# A nanobody against a hydrophobic loop of a bacterial peroxiredoxin

How do you get hold of a greasy loop? Its side chains offer surface to bury but little directional chemistry, while its backbone carries polar groups that need partners once water is pushed aside. That is our problem on this target, a bacterial thioredoxin-dependent peroxiredoxin.

Here is the target: MARGTRGIGAGDTAPDFTLPDQSGNRVRLRDRLGERVVVLYFYPKDDTPGCTAEACAFRDSHEVFAEAGAEVIGISSDSVDRHAAFAGRHELPFTLLSDKGGAVRKDYGVPSVLGLLPGRVTYVIDRQGTVRHVFNSMTVIDKHVKEALSVVRDLAAVED

And here is the starting nanobody: EVQLVESGGGLVQPGGSLRLSCAASDYTVGTNATGWYRQAPGKGREFVAAIFNNGLLLYADSVKGRFTISRDNSKNTVYLQMNSLRAEDTAVYYCAAQRLEGLDEIYWGQGTQVTVSS

A model of the two together, with the target as the first chain:
Amino acid sequence: MARGTRGIGAGDTAPDFTLPDQSGNRVRLRDRLGERVVVLYFYPKDDTPGCTAEACAFRDSHEVFAEAGAEVIGISSDSVDRHAAFAGRHELPFTLLSDKGGAVRKDYGVPSVLGLLPGRVTYVIDRQGTVRHVFNSMTVIDKHVKEALSVVRDLAAVED
Amino acid sequence: EVQLVESGGGLVQPGGSLRLSCAASDYTVGTNATGWYRQAPGKGREFVAAIFNNGLLLYADSVKGRFTISRDNSKNTVYLQMNSLRAEDTAVYYCAAQRLEGLDEIYWGQGTQVTVSS
Repeated sequence: MARGTRGIGAGDTAPDFTLPDQSGNRVRLRDRLGERVVVLYFYPKDDTPGCTAEACAFRDSHEVFAEAGAEVIGISSDSVDRHAAFAGRHELPFTLLSDKGGAVRKDYGVPSVLGLLPGRVTYVIDRQGTVRHVFNSMTVIDKHVKEALSVVRDLAAVED
Repeated sequence: EVQLVESGGGLVQPGGSLRLSCAASDYTVGTNATGWYRQAPGKGREFVAAIFNNGLLLYADSVKGRFTISRDNSKNTVYLQMNSLRAEDTAVYYCAAQRLEGLDEIYWGQGTQVTVSS
């Protein structure tokens, strides 16, 4: 089967997974979706300037996402221990998941740069597990947050 | 359309040096990802070196310490300095470029032949 011949797009069912967070706790995507929209963002690597800026931007909007009924979840192939250090260093209040080997990234079809570095893609996944938004950019960090929030707010307005 | 023009290939003795250039148009090397791949006869295309917008450099293990990738943003050009060349470095070398916004397709140059022969 040609996994990831095209990436996951709006309207698709988000692939489920179970991965450890920065505390070593197992987190399953479907368990988080019942009461909350999930903003799932893939990023290349902890402690790089772009990834730090993105994590801090999501941190700075954390309460606004929560008030709109959304949970932010970051995912990279860094270890649980690296995630714990990264989250502690930057006081990140949200979950970081360790996708060692990149299996979940591949299930979502997150592209790589020159086949070498994992991409940077943000998904907004509604409570039914349907992807409602995809934003793919290595460089426009603030749009990852701003567009995700806009979609989350639109979903909250419609579902109520 | 992105255009990549490689130059600097040629015939060289083992232990020699060459400098490859990749001049880009309709593409900004300083804000995107650019690298070098090579393909020897009968083999698949393999990674050699890459330079990213943030200055990160990556090298294949087989060339570390011998090859250096660099760029000149004012000339919109990426370079591969190849020192201590070996027969196994013989290949067609391709410039590869990819825009980081939207992660569009990888663009390839036409290739430049490097032949290392005693």

Every structure and every shift in binding you will meet is a computational prediction, unconfirmed by measurement. Numbering runs sequentially along each chain and follows no antibody scheme.

At the start, the binder's Ala33, Gln98 and Ile106 surround target Leu114, whose backbone hydrogen-bonds to binder Tyr37 and Gln98. Binder Phe47, Phe52, Leu56 and Leu58 cover target Val113, Leu116 and Leu117, while CDR3 reaches a second target loop at Met138 and Thr139. Each variant is built on the current lead, the best design so far, and compared with it.

## CDR2 and CDR3 across the target loops

We begin with T31R+F52R, and predicted affinity falls sharply. Binder Thr31 has no lasting contact, but Phe52 in CDR2 lies against target Val113 and Leu117. With the arginines, no reliable bound arrangement emerges. Putting a charge against hydrocarbon is the likely trouble, though we cannot separate the mutations.

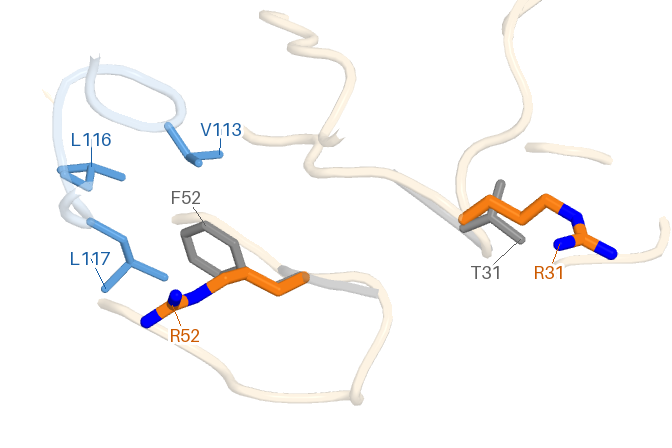
T31R+F52R overlaid on the earlier pose, with old side chains in gray, new ones in orange, and target Val113, Leu116 and Leu117 in blue. Each close-up shows one of several predicted models, with close polar atoms joined by dashes; the description keeps to bonds found in a majority of the models.

Next comes L100I, in CDR3. Predicted affinity rises, and this becomes the current lead. Binder Leu100 touches target Val113, Met138 and Thr139, whereas isoleucine keeps only Val113. But look next door: binder Glu101 now rests on target Ser137 and hydrogen-bonds to the backbone of Met138 and Thr139. Perhaps the β-branched side chain reshapes CDR3 to its neighbor's benefit.

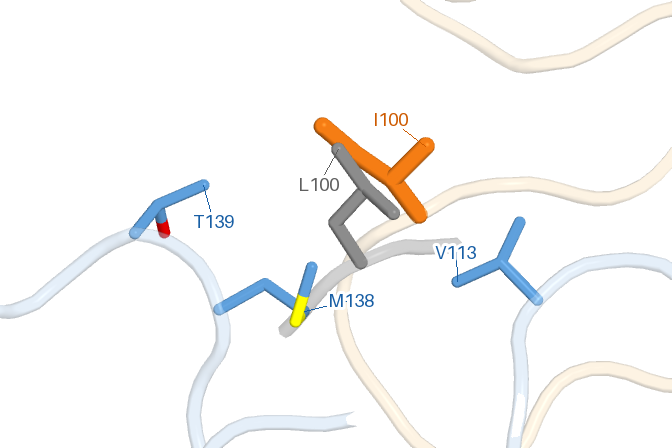
L100I with target Val113, Met138 and Thr139.

## Around target Leu114

G35F+Q98H is predicted to destabilize the complex severely. In the current lead, binder Gly35 just grazes target Leu114, while Gln98 both packs against that leucine and bonds to its backbone. The variant cannot be placed with confidence. A ring at 35 might crowd the leucine, and histidine might miss the hydrogen bond.

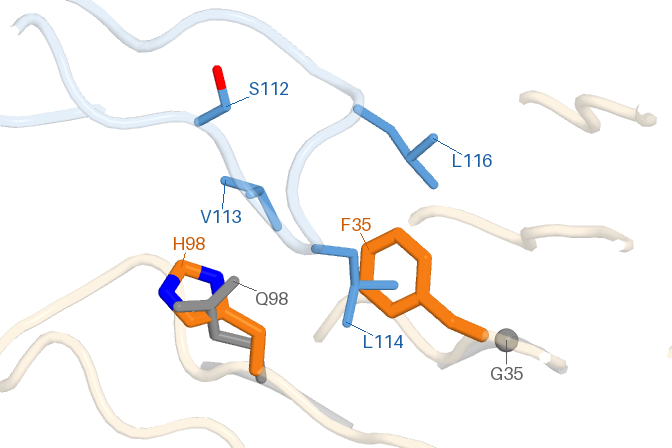
G35F+Q98H overlaid on the earlier pose, near target Ser112, Val113, Leu114 and Leu116.

With F52I+A96W, predicted affinity falls. Binder Phe52 by now spans target Val113, Leu116 and Leu117, and isoleucine lets go of Leu116. Binder Trp96 presses on target Leu114, which alanine only brushes, but binder Ile106 loses its contact there. Although binder Leu103 picks up target Ser112, the pair seems to trade contacts more than add them.

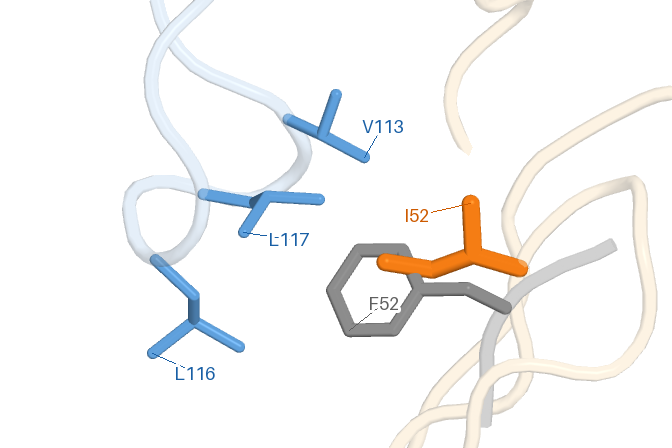
F52I with target Val113, Leu116 and Leu117.

Now take Q98Y+E101H: predicted affinity drops steeply. This replaces both the binder amide that holds the target's Leu114 backbone and the carboxylate that hydrogen-bonds along target Ser137, Met138 and Thr139. We have no trustworthy complex to inspect, but rigid rings would plausibly struggle to reproduce those geometries.

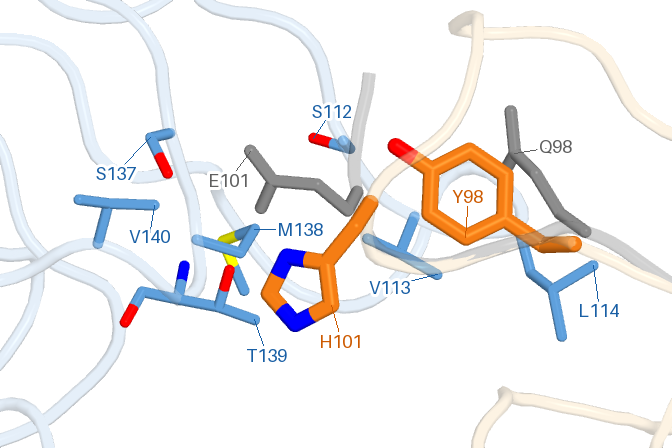
Q98Y+E101H overlaid on the earlier pose, with target Ser112 to Leu114 and Ser137 to Val140.

What about Q98L alone? Predicted affinity falls a long way, and again no bound position is convincing. Leucine is roughly glutamine's size, but its side chain cannot hydrogen-bond to the backbone of target Leu114. This single mutation suggests that the polar tip of binder Gln98 matters, even in greasy surroundings.

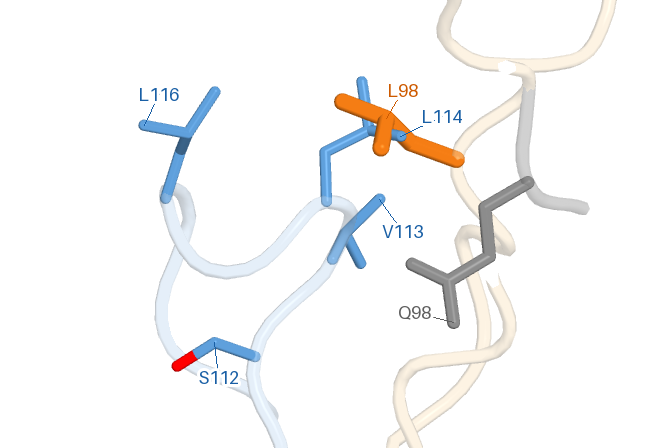
Q98L overlaid on the earlier pose, beside target Ser112, Val113, Leu114 and Leu116.

G35Y, also on its own, is predicted to destabilize the complex greatly. Binder Gly35 sits at the very edge of contact with target Leu114, and tyrosine yields no dependable structure. The natural inference is that glycine contributes empty space, which the target's leucine needs.

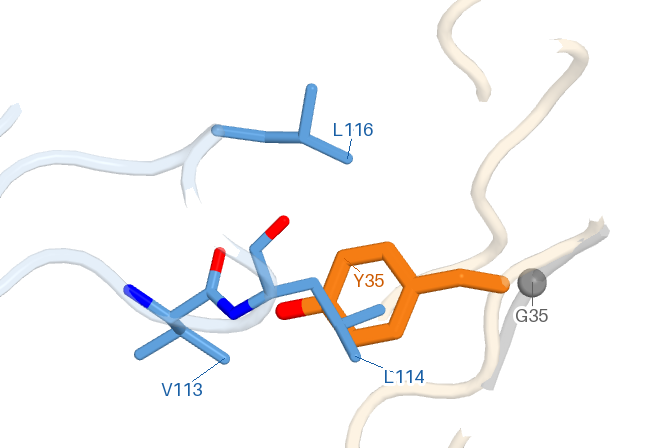
G35Y overlaid on the earlier pose, beside target Val113, Leu114 and Leu116.

## The rim and center of the interface

G102N leaves predicted affinity about where it is, so we keep the current lead. Neither glycine nor asparagine at this CDR3 position makes sustained contact with the target. Elsewhere, binder Leu56 settles against target Leu117, to no evident advantage.

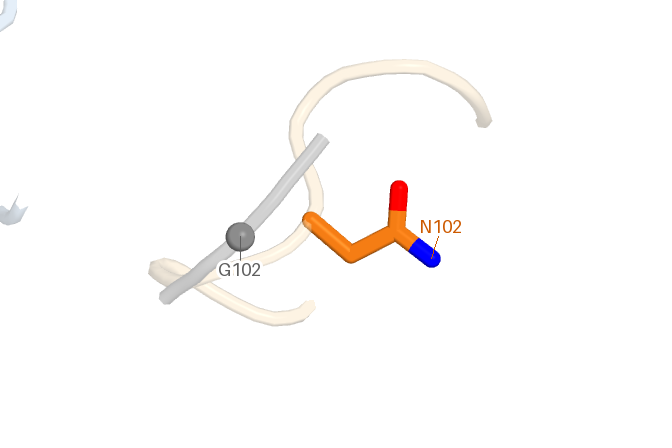
G102N, with no target residue near enough to be drawn.

N53H+L103I is predicted to stabilize the complex, and both mutations join Ile100 in the current lead. Binder Asn53 has no regular partner, while histidine lightly touches target Leu117 and Met138. Binder position 103 gives up a faint contact with target Asn136, and Ile100 gains packing against target Thr139. These small shifts do not tell us which mutation is responsible.

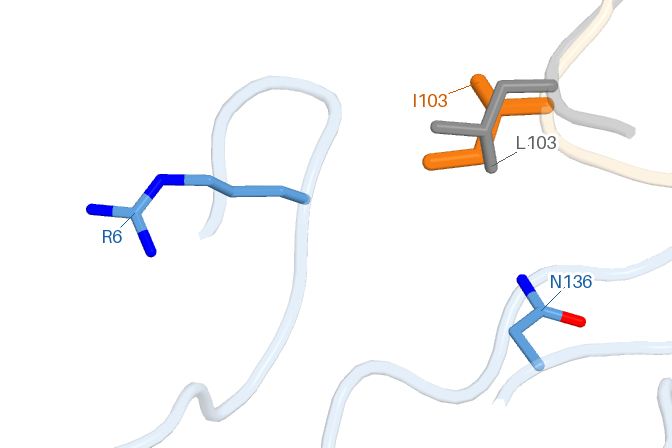
L103I with target Arg6 and Asn136.

For G35R+I100L, predicted affinity plunges. In the current lead, binder Gly35 skims target Leu114 and binder Ile100 meets target Val113, Met138 and Thr139; the variant has no credible placement. The starting design accommodates Leu100, so suspicion falls on arginine, another large side chain at position 35.

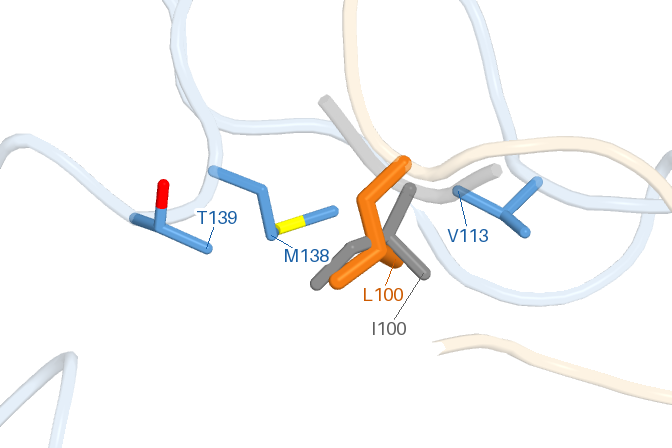
I100L overlaid on the earlier pose, with target Val113, Met138 and Thr139.

L58T makes essentially no difference to predicted affinity and is not carried forward. Binder Leu58 is by now only in glancing contact with target Leu116, and threonine loses even that, while binder Ile103 gains target Pro111 and Val113. This edge of CDR2 appears to bear little load here.

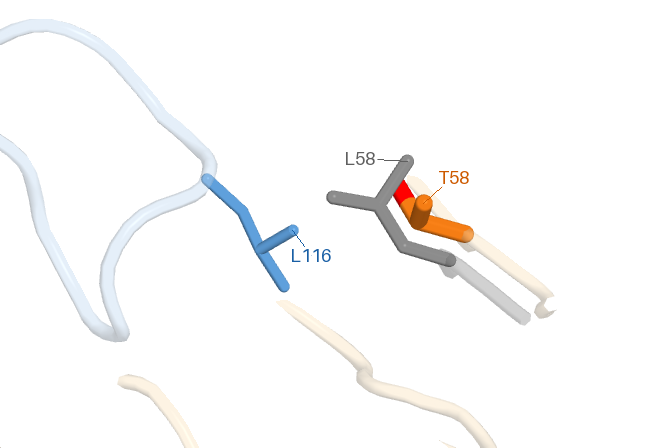
L58T with target Leu116.

Then F52L+I106F, where predicted affinity falls heavily. Binder Leu52 keeps target Leu117 but loses Val113 and Leu116, while Phe106 lies against target Leu114 as isoleucine does. Binder Ile103 adds contacts from target Pro111 to Val113, but binder Glu101 loses its bond to the target's Met138 backbone. Every variant that replaces Phe52 fares worse, suggesting that its broad ring matters, although each carries a second mutation.

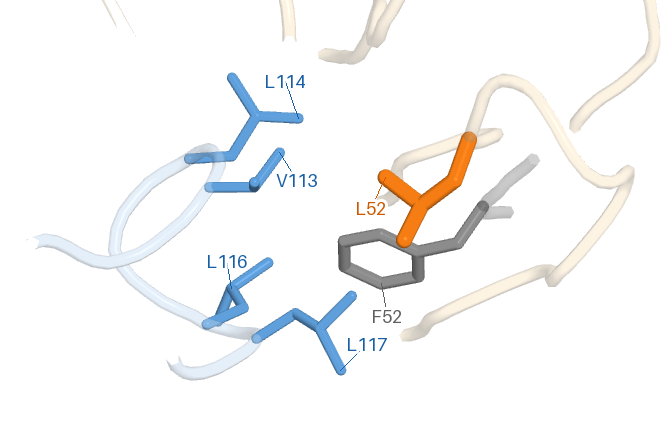
F52L with target Val113, Leu114, Leu116 and Leu117.

L56G+Q98M is predicted to destabilize the complex strongly. Binder position 56 loses only a marginal touch on target Leu117. Binder Met98 still packs against target Val113 and Leu114, as glutamine does, but the hydrogen bond to the Leu114 backbone is gone. Together with Q98L, this argues that packing cannot replace that bond, though Gly56 may share the blame.

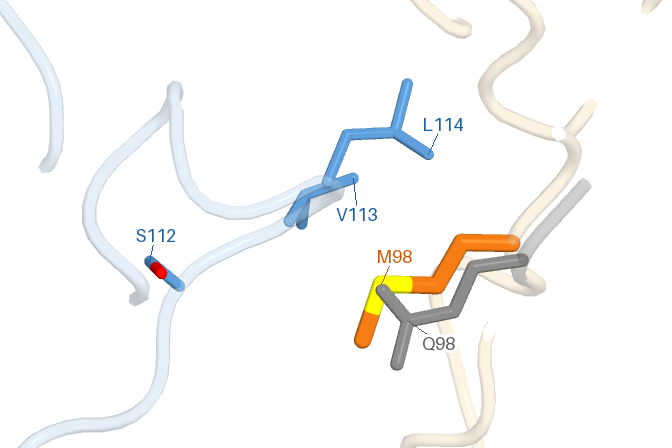
Q98M with target Ser112, Val113 and Leu114.

## Target Asn136 to Val140, and the neighboring loop

With I100L+G102N, predicted affinity rises, and the current lead takes on both mutations. Binder Leu100 keeps isoleucine's contacts with target Val113, Met138 and Thr139, and adds a backbone-to-backbone hydrogen bond with Met138. Binder Asn102 bonds to target Asn136, where glycine has no partner. Binder Glu101 exchanges its earlier Ser137 contacts and Met138 bond on the target for a bond from its own backbone to Ser137 and packing against Val140. Binder Ile103 also gains target Pro111.

Remember that Asn102 alone is neutral in an earlier lead, and that isoleucine initially beats leucine at 100. The mutations may cooperate, or depend on His53 and Ile103 being present.

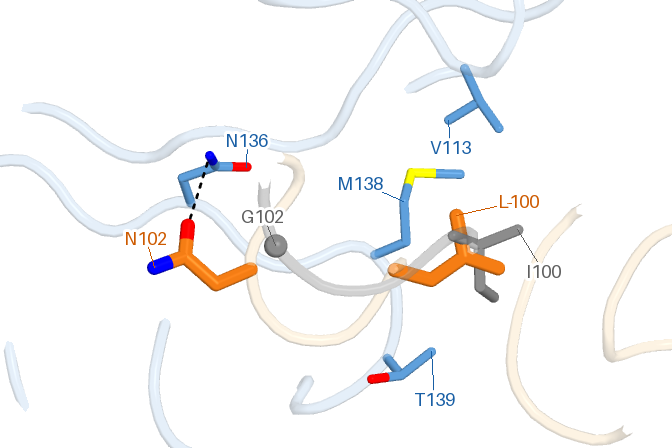
I100L+G102N with target Val113, Asn136, Met138 and Thr139.

G35S+H53G lowers predicted affinity. Binder Ser35, like glycine, scarcely reaches target Leu114. Removing binder His53 costs the packing it now makes against target Thr139, and binder Phe52 slips off target Leu116. The missing histidine is a plausible cause, but serine could also be disturbing the fit.

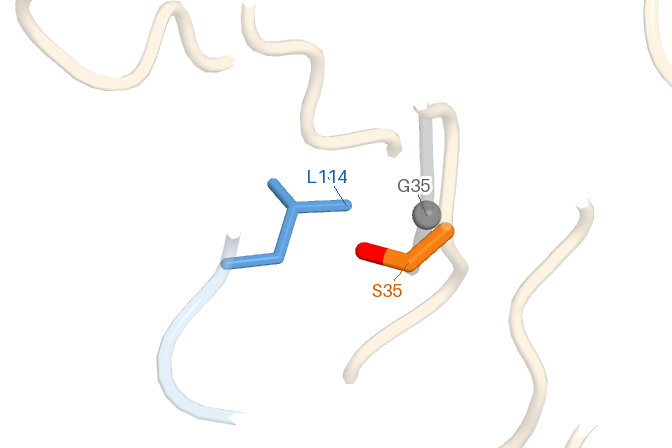
G35S with target Leu114.

## The interface as a whole

Our best design is therefore the one reached with I100L+G102N: EVQLVESGGGLVQPGGSLRLSCAASDYTVGTNATGWYRQAPGKGREFVAAIFHNGLLLYADSVKGRFTISRDNSKNTVYLQMNSLRAEDTAVYYCAAQRLENIDEIYWGQGTQVTVSS

It differs from the start by N53H+G102N+L103I, since position 100 is back to leucine. Its predicted affinity is far higher than the starting design's, with moderate confidence in the modelled interface.

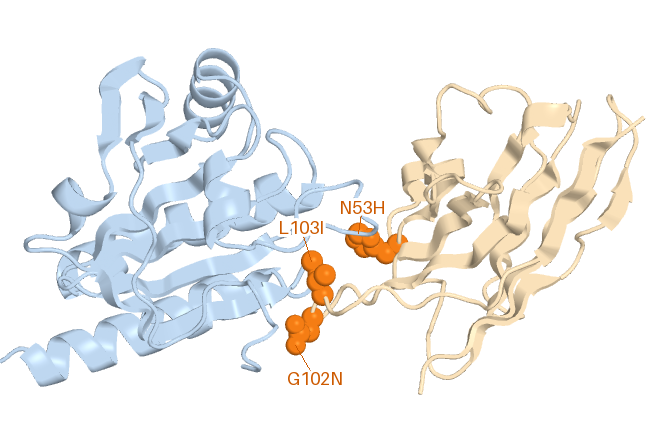
The final complex, with the target in pale blue, the binder in pale orange, and side chains that differ from the start as orange spheres.

So what does this target want? Around its Leu114, the predictions favor binder Ala33 and Ile106 for packing, Gly35 to leave room, and Tyr37 and Gln98 to hydrogen-bond to the backbone. Over target Val113, Leu116 and Leu117, they favor aromatic cover from binder Phe52, with Phe47 alongside. Of these, Ala33, Tyr37 and Phe47 are never mutated, so their roles rest on contacts alone.

Along target Asn136 to Val140, the predictions favor a mixed binder surface: aliphatic side chains at 100 and 103, hydrogen bonding from Glu101 and Asn102, and His53 at the edge. They argue against bulk at 35, against aliphatic or charged replacements for Phe52, and against giving up the amide of Gln98, however hydrophobic its surroundings look.